Recognition of a helical surface on a bacterial transposase

A helical surface that mixes aliphatic, aromatic and charged side chains poses a double problem. A binder must cover the nonpolar groups closely while providing partners for the polar groups it takes away from water. Here that surface belongs to a bacterial transposase IS116/IS110/IS902 C-terminal domain-containing protein, and the binder is a 68-residue miniprotein with three helices. All structures and binding outcomes below are computed predictions, and none comes from an experiment.

Target sequence: MLAASIESIKSLQSQLKKLDQSIARVLDGIPNTLQSVPGIGPVLAAGILSEIGDIHRFKDQASLAKYAGLTWSKHQSGKFEADARKMIRSGNRYLRYYLIEAANSVQRNLPEYRAYYQQKYREVNKHQHKRALALTARKLVRMVDALLRNNQLYTPERPVKHT

Starting binder: MKKISLFEFLFYLHTLQRLLKIAKRRNGKSSSSDPKEGYAYIRKVAAEASETFPGVSEFLEKEFEKLA

This is the structural model for those sequences.
């Protein structure tokens, strides 16, 4: 029993590596700008892109965030734990997963996102990491929307330029 | 060792299927991969996952039907 279970797990680990490679290969044939963001590799970009589809089906970044289930009531901001449970049960679970995973990777690679994550982490004494990641993912939605909607590459020197 | 995240594996399968659908709609000219071959691979891997984790096949079939 144990040996059979171990062998099956090793087989699935091998298939996961092949899935990763297959995703990257198919994504190469689909133009997108998400991979220009430090911390967003092929799997994360593919997951986000495949759930969004055509970015223009969303009116704006707020509509995209709602679709991912990354929205909070302003009157309930102090009740994050309850709002987080609502998020989990609403919206697109695949898009939300990939955005949260991307937020975790991006906050380790971009100083602006790391500072935001750390600020949100320190604001509370419960569920610090989960809350901080969810809020960081909400911030990331604004960048994702802008990059996809405008077909723009990420640049580290563009944080406050308005036109 | 690291315990395999069943959710991660299932999410990757779901993502690959959606990407293949997108690639198919782009008329395939810019893609080096054959979507039919990719779908066959996905079905093979899903069958292996269902054998390893009982009860997952119904979940996978439901998710793949959403993408059809």
């Amino acid at each position: 029993m144990l040996a059979a279970s171990i062998e099956s797990i090793k087989s699935l680990q091998s298939q996961l590596k092949k899935l990763d490679q297959s995703i990257a290969r198919v994504l190469d044939g689909i133009p997108n700008t998400l991979q220009s963001v430090p911390g967003i590799g092929p799997v994360l970009a593919a997951g986000i892109l495949s759930e969004i589809g055509d970015i223009h089906r969303f009116k704006d970044q707020a509509s995209l965030a709602k679709y991912a289930g990354l929205t909070w009531s302003k009157h309930q901001s102090g009740k994050f734990e309850a709002d987080a449970r609502k998020m989990i049960r609403s919206g697109n679970r695949y898009l939300r997963y990939y955005l949260i995973e991307a937020a975790n990777s991006v906050q380790r690679n971009l100083p602006e996102y790391r500072a935001y994550y750390q600020q949100k982490y320190r604001e509370v004494n419960k569920h610090q990491h989960k809350r901080a990641l969810a809020l960081t993912a909400r911030k990331l939605v604004r960048m994702v929307d802008a990059l996809l909607r405008n077909n723009q590459l990420y640049t580290p020197e563009r944080p406050v330029k308005h036109t | 060792m690291k315990k395999i995240s069943l959710f991660e594996f299932l999410f990757y399968l779901h993502t690959l299927q959606r990407l293949l659908k997108i690639a198919k709609r782009r008329n395939g000219k810019s893609s080096s991969s054959d979507p039919k071959e990719g779908y066959a691979y996905i079905r093979k891997v899903a069958a292996e996952a269902s054998e390893t984790f009982p009860g997952v096949s119904e979940f996978l079939e439901k998710e793949f039907e959403k993408l059809a």

The binder's first helix makes most of the starting interface. At each step a script applies mutations to the best design so far, the incumbent, and the variant is compared with it. Mutations always refer to the binder.

1. R18F+S30E+F53M. Binder Arg18 forms a salt bridge with target Glu51 and a hydrogen bond to the backbone of target Ser50. Binder Phe53 rests on target Leu12, while binder Ser30 has no regular partner. Predicted binding is much weaker, and the starting design remains the incumbent. The variant cannot be placed reliably. Phenylalanine can supply neither of arginine's polar interactions, a plausible cause, although the other mutations may contribute.

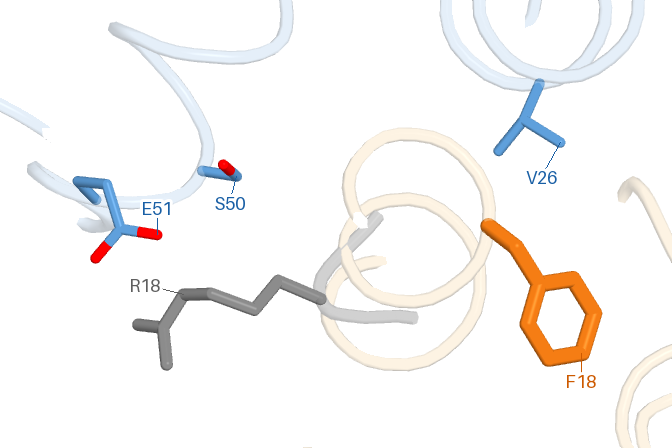
R18F overlaid on the earlier pose near target Val26, Ser50 and Glu51, with the old side chain gray, the new one orange and target residues blue. Only one of the repeated predictions is pictured each time, with dashes for its possible hydrogen bonds; a bond that most other predictions lack is treated as absent in the text.

2. R18Q+L20I+Y41D. Besides Arg18, this step changes binder Leu20, which lies against target Val26, and binder Tyr41, which hydrogen-bonds to target Gln15. The variant scores below the incumbent, and its position on the target is uncertain. Glutamine can donate hydrogen bonds, but it is shorter than arginine and uncharged, so it may serve target Glu51 poorly.

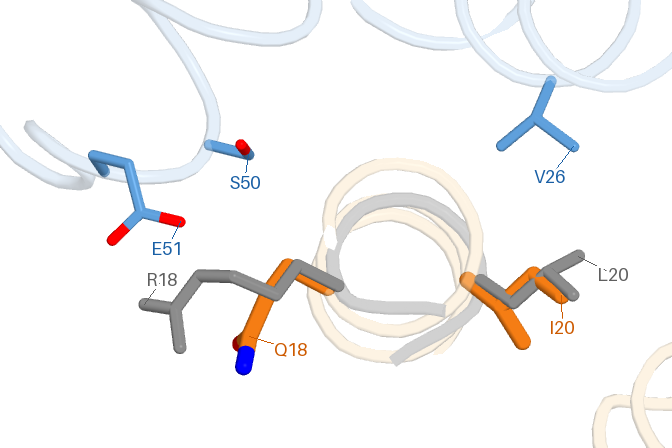
R18Q and L20I with target Val26, Ser50 and Glu51.

3. E8L+Y12R+L16F. Binder Glu8 touches target Leu16, binder Tyr12 covers target Leu16, Leu19, Ile23 and Val43, and binder Leu16 meets target Ser22 and Ile23. This variant is predicted to bind more tightly and becomes the incumbent. Binder Arg12 preserves the tyrosine's packing, adds a salt bridge to target Asp20 and hydrogen-bonds to target Tyr98. Binder Phe16 extends to target Leu19 and Val26, whereas binder Leu8 makes only glancing contact. Arginine probably suits its place because its hydrocarbon stem covers nonpolar surface while its tip reaches an acid, though the credit belongs to the whole set.

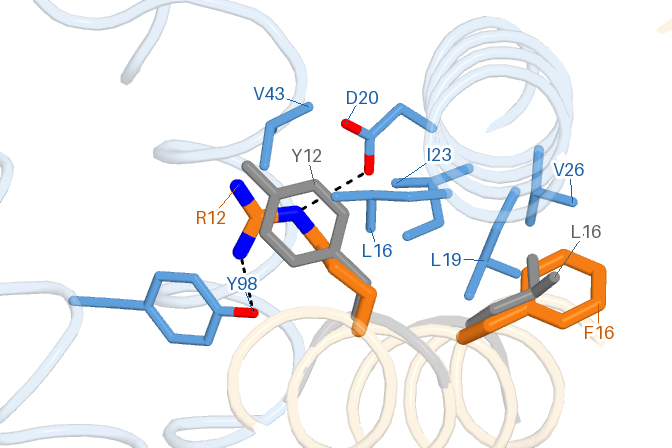
Y12R and L16F with target Leu16, Leu19, Asp20, Ile23, Val26, Val43 and Tyr98.

4. S5H+F9M+D34F+I42W. Binder Ser5 grazes target Leu12 and Gln13, and binder Phe9 lies on target Leu12, Gln15, Leu16 and Leu19. Binder Asp34 and Ile42 make no lasting contact. Predicted binding is stronger, and all four mutations are carried forward. The binder settles into a shifted pose. Its His5 packs on target Leu12 and Gln13, hydrogen-bonding to the latter, and its Trp42 covers target Gln15, Lys18 and Leu19. Binder Met9 retains target Gln15 and Leu16, while binder Phe34 skims target Arg25. Wider coverage of this target helix is the likely benefit.

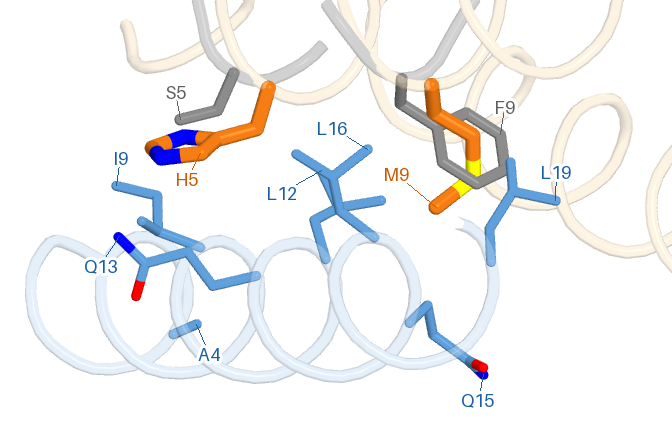
F9M and S5H with target residues including Leu12, Gln13, Gln15, Leu16 and Leu19.

5. S32E+F64I. Binder Ser32, in a loop, has no steady partner, and binder Phe64, in the third helix, leans on target Arg93. The result is far inferior by the score. Binder Glu32 gains a salt bridge to target Arg25, but binder Ile64 loses touch with the target, and binder Trp42 leaves target Lys18. An exposed ion pair, competing with water, may be poor compensation for lost packing.

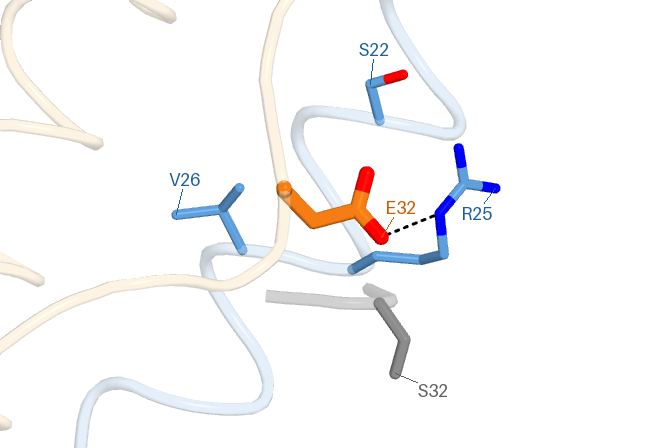
S32E near target Ser22, Arg25 and Val26, with the earlier binder overlaid on the new pose.

6. L6Q+L8M+R26L. Binder Leu6 brushes target Leu12, binder Leu8 sits on target Leu16, and binder Arg26 on target Ile30. The variant is predicted to bind worse. Each replacement keeps its predecessor's partner, so these contacts explain little. A hydrogen bond from binder Asn27 to the backbone of target Gly29 does disappear, which may account for some of the loss.

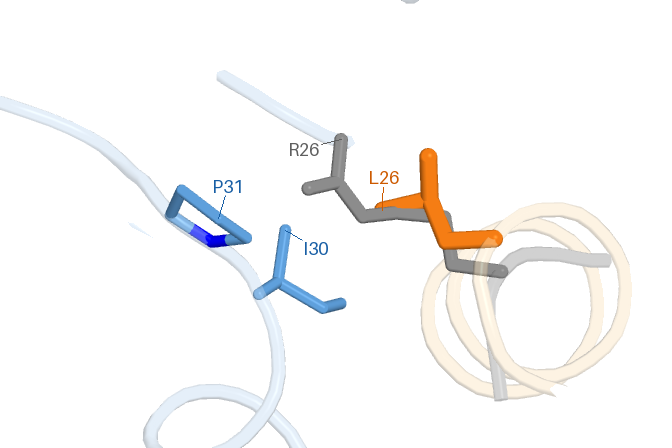
R26L beside target Ile30 and Pro31.

7. R12N+T15Q. Binder Arg12 spans the target's nonpolar patch and pairs with its Asp20. Binder Thr15 fits against target Ala46 and Gly47 and hydrogen-bonds to target Tyr98. The variant scores far below the incumbent, and no dependable pose emerges. Asparagine lacks arginine's reach and charge, while glutamine may be too long for a space bounded by such small target residues. Either could disrupt the center of the interface.

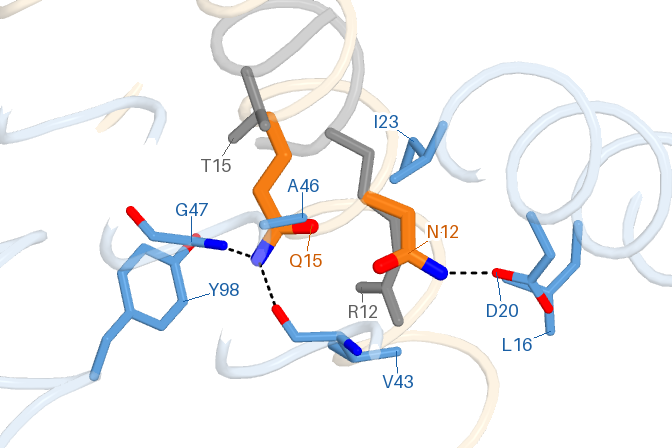
R12N and T15Q with target Leu16, Asp20, Ile23, Val43, Ala46, Gly47 and Tyr98.

8. F11I+F16Y+R18Y+L20F. Binder Phe11 lies against target Tyr94 and Tyr97, and binder Phe16 against target Leu19, Ser22 and Ile23. Binder Arg18 engages target Ser50 and Glu51, and binder Leu20 touches target Val26. The variant is predicted to bind much more weakly. Its placement is unresolved, so the damage cannot be localized, but losing the charge at position 18 is again a candidate.

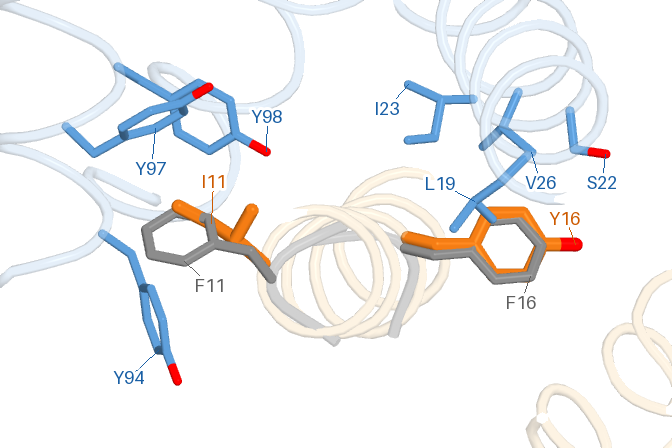
F16Y and F11I with target Leu19, Ser22, Ile23, Val26, Tyr94, Tyr97 and Tyr98.

9. L6E+H14R+R18K+L67N. Binder His14 hydrogen-bonds to target Glu51 and packs on target Tyr94, alongside binder Arg18. Binder Leu6 grazes target Leu12, and binder Leu67 rests on target Tyr97. Predicted binding is weaker. Binder Arg14 takes over the salt bridge to target Glu51, while binder Lys18 makes neither that bridge nor the backbone bond to target Ser50. Binder Glu6 and Asn67 lose contact. Relocating the ion pair apparently does not cover these losses.

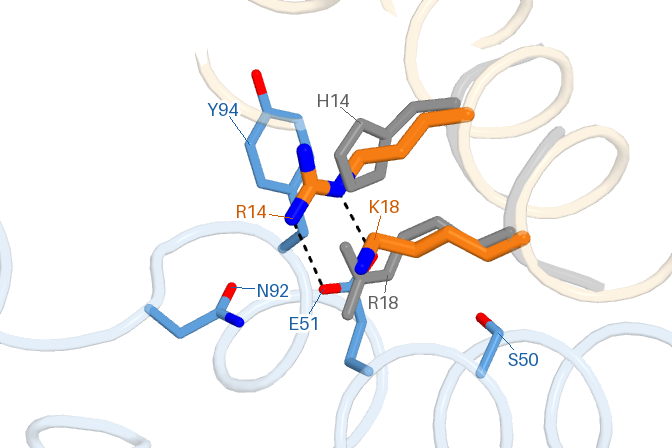
R18K and H14R with target Ser50, Glu51, Asn92 and Tyr94.

10. H5R+L6G+F11Y+F64Y. Binder His5 hydrogen-bonds to target Gln13, and binder Leu6 is at the fringe of target Leu12. Binder Phe11 touches target Tyr94 and Tyr97, and binder Phe64 touches target Arg93. By the score, the variant is inferior. Binder Tyr11 adds target Arg93 and a backbone hydrogen bond to target Tyr98, but binder Arg5 lacks the histidine's bond and binder Tyr64 disengages. Glycine, with its flexible backbone, may also loosen the first helix.

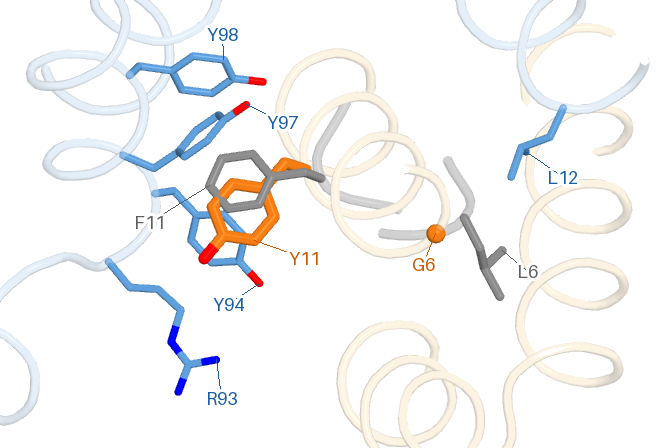
F11Y and L6G with target Leu12, Arg93, Tyr94, Tyr97 and Tyr98.

11. F7I+F11I. Binder Phe7 makes marginal contact with target Tyr97, while binder Phe11 packs against both Tyr94 and Tyr97 of the target. The pair is predicted to bind better, giving a new incumbent. Binder Ile7 has no regular contact, but binder Ile11 nestles among target Tyr94, Tyr97 and Tyr98. Binder Phe64 now reaches target Tyr97, and binder Leu67 reaches target Ile100. Removing the rings may let the third helix approach more closely. The result also suggests that F11I was not the main fault in step 8.

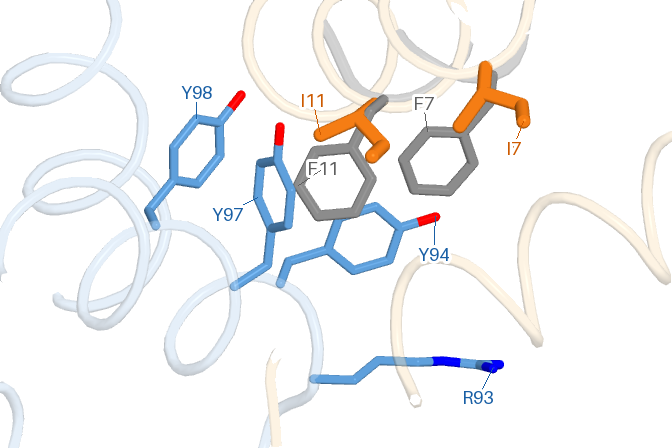
F11I and F7I with target Arg93, Tyr94, Tyr97 and Tyr98.

12. M1D+K2L+R18K+P35V. Binder Met1 and Lys2 are free of steady contacts. Binder Arg18 holds target Ser50 and Glu51, and binder Pro35 sits on target Ser22, Arg25 and Val26. Predicted binding is far weaker. The new N-terminal residues reach target Ile9, and binder Lys18 keeps the salt bridge, but the bond to the target backbone is gone. Binder Val35 and Trp42 both come off the target, perhaps because proline had shaped the loop leading into the second helix.

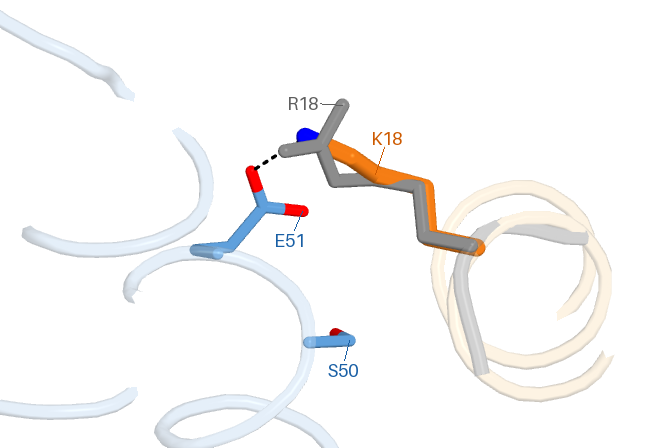
R18K beside target Ser50 and Glu51.

13. L8Y+M9Y+L13F+A68G. Binder Leu8 touches target Leu16, binder Met9 covers target Leu12, Gln15 and Leu16, and binder Leu13 skims target Leu19. Binder Ala68 meets target Ile88 and hydrogen-bonds through its backbone to target Lys130. The variant is predicted to bind much worse, and its pose is too uncertain to interpret. Three added rings may crowd a closely fitted helix face.

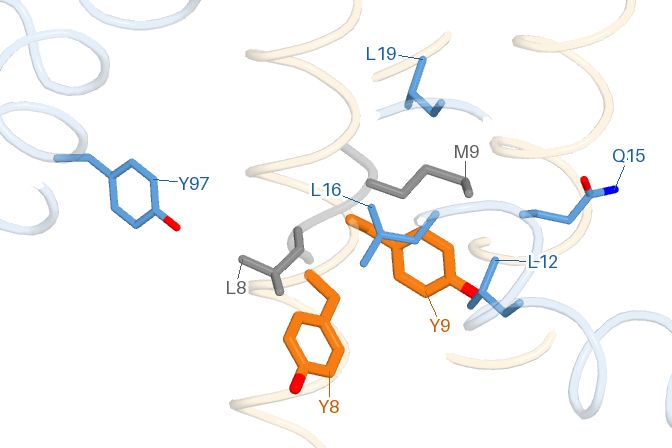
M9Y and L8Y overlaid on the earlier pose, with target Leu12, Gln15, Leu16, Leu19 and Tyr97.

14. H5L+R18K+A49V. Binder His5 lies on target Leu12 and Gln13, binder Ala49 on target Leu12, and binder Arg18 on target Ser50 and Glu51. This combination scores far below the incumbent. Binder Leu5 keeps the histidine's neighbors, but binder Val49 loses target Leu12. Binder Lys18 pairs with target Glu51 and again misses the Ser50 backbone. Arginine's broad guanidinium group seems better able than lysine's amine to serve both.

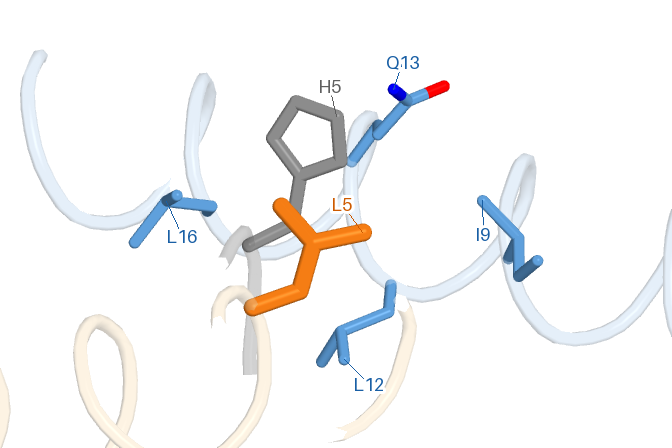
H5L with target Ile9, Leu12, Gln13 and Leu16.

15. K2L+A49V. Binder Lys2 has no consistent partner, and binder Ala49 touches target Leu12. The variant is predicted to bind far more weakly. Binder Leu2 picks up target Ser8 and Ile9, yet binder Val49 again loses contact, and binder Pro35 and Leu67 give up some packing. Branched valine may fit or support the second helix less well than alanine. Both mutations have appeared in earlier large losses, so neither can be singled out.

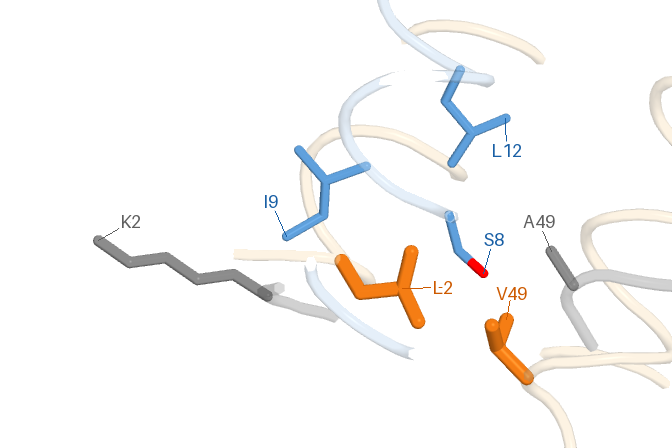
K2L and A49V near target Ser8, Ile9 and Leu12, with the earlier binder overlaid on the new pose.

16. H5L+R26L. Binder His5 packs on target Leu12 and Gln13, while binder Arg26 just brushes target Ile30 and Pro31. The incumbent is superior by the score and stays. Binder Leu5 adds target Ile9, and binder Leu26 packs on target Ile30. The contacts do not explain the decline, which shows that extra nonpolar contact at the rim need not improve the prediction.

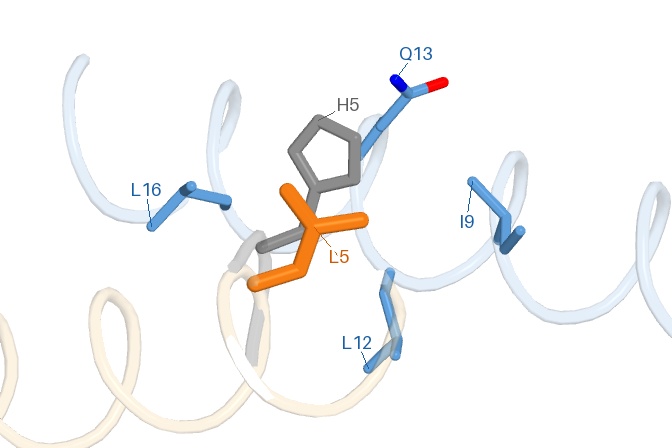
H5L among target Ile9, Leu12, Gln13 and Leu16.

17. H14R+Y41F. Binder His14 hydrogen-bonds to target Glu51 and rests on target Tyr94, and binder Tyr41 lightly touches target Gln15. Predicted binding is much weaker. Binder Arg14 forms a salt bridge to target Glu51, and binder Phe41 loses contact. Packing also lapses between binder Thr15 and target Tyr98, binder Ile22 and target Ser50, and binder Leu67 and target Ile100. A longer cation at position 14 may unsettle the surrounding fit.

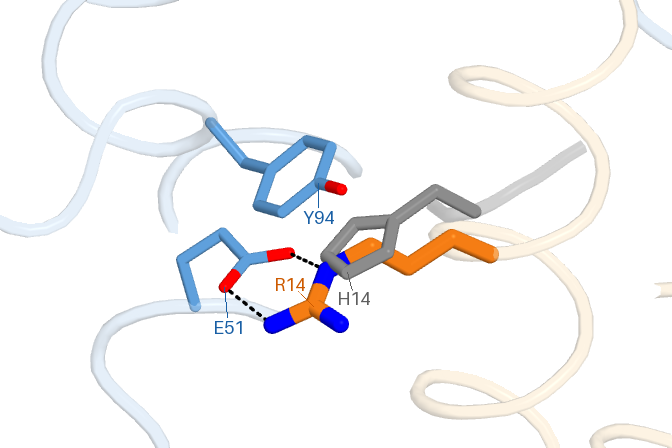
H14R with target Glu51 and Tyr94.

18. F34L+E63D. Binder Phe34 grazes target Arg25, and binder Glu63 grazes target Tyr97. The variant scores below the incumbent. Binder Leu34 packs on target Arg25 and Val26, but binder Asp63 makes no steady contact. The salt bridge from binder Glu61 to target Arg93 is lost, as is packing by binder Leu67 and Ala68 on target Ile100 and Ile88. Aspartate favors helices less than glutamate does and may disturb the third helix.

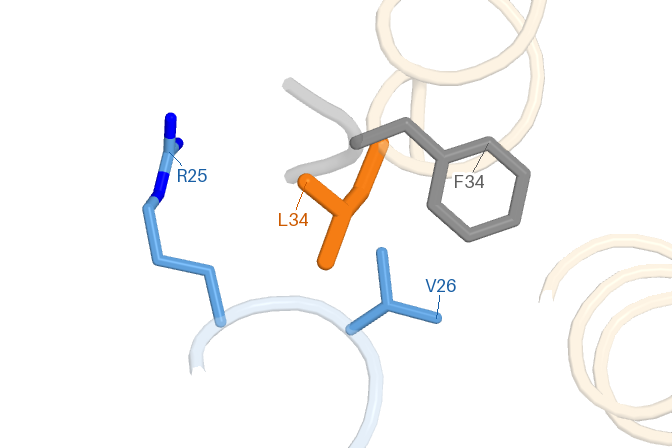
F34L beside target Arg25 and Val26.

The best design overall is the incumbent from step 11, which carries S5H+F7I+E8L+F9M+F11I+Y12R+L16F+D34F+I42W. It scores far above the starting binder, and its interface is modelled with confidence.

Final binder: MKKIHLILMLIRLHTFQRLLKIAKRRNGKSSSSFPKEGYAYWRKVAAEASETFPGVSEFLEKEFEKLA

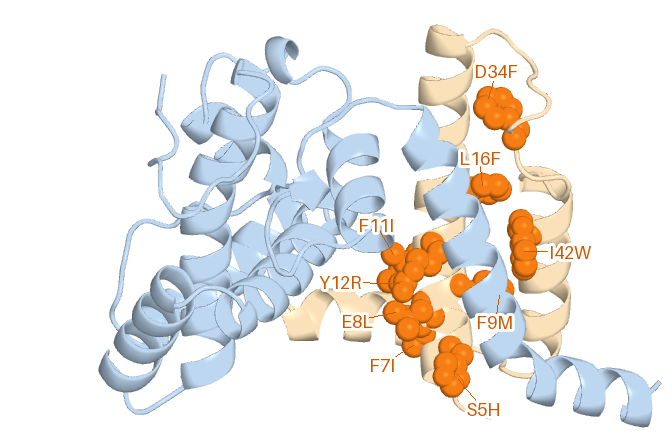
The final complex, with the target pale blue, the binder pale orange and side chains that differ from the start as orange spheres.

The predictions favor a first helix that combines nonpolar coverage with precisely placed polar groups, although every conclusion rests on mutations made in combination. Binder Met9, Phe16 and Leu19 cover the target's aliphatic strip from Leu12 to Ile30. Binder position 12 suits a long cation that crosses this strip to target Asp20. Position 15 suits a small hydroxyl-bearing side chain between target Ala46 and Tyr98, and position 11 a compact hydrophobic one among the target's tyrosines. Target Glu51 is best served by binder His14 and Arg18, with the arginine also bonding to the backbone of target Ser50.

Around this core, the predictions favor binder His5 at target Gln13, binder Pro35 at target Ser22 to Val26, binder Trp42 across target Gln15 to Leu19, and a small binder Ala49 at target Leu12. Binder Phe64 and Leu67 supply nonpolar cover from target Arg93 to Ile100. The changes to avoid are replacing binder Arg18, even with lysine, crowding the first helix with further rings, and trading established packing for a new ion pair or an extra leucine at the rim.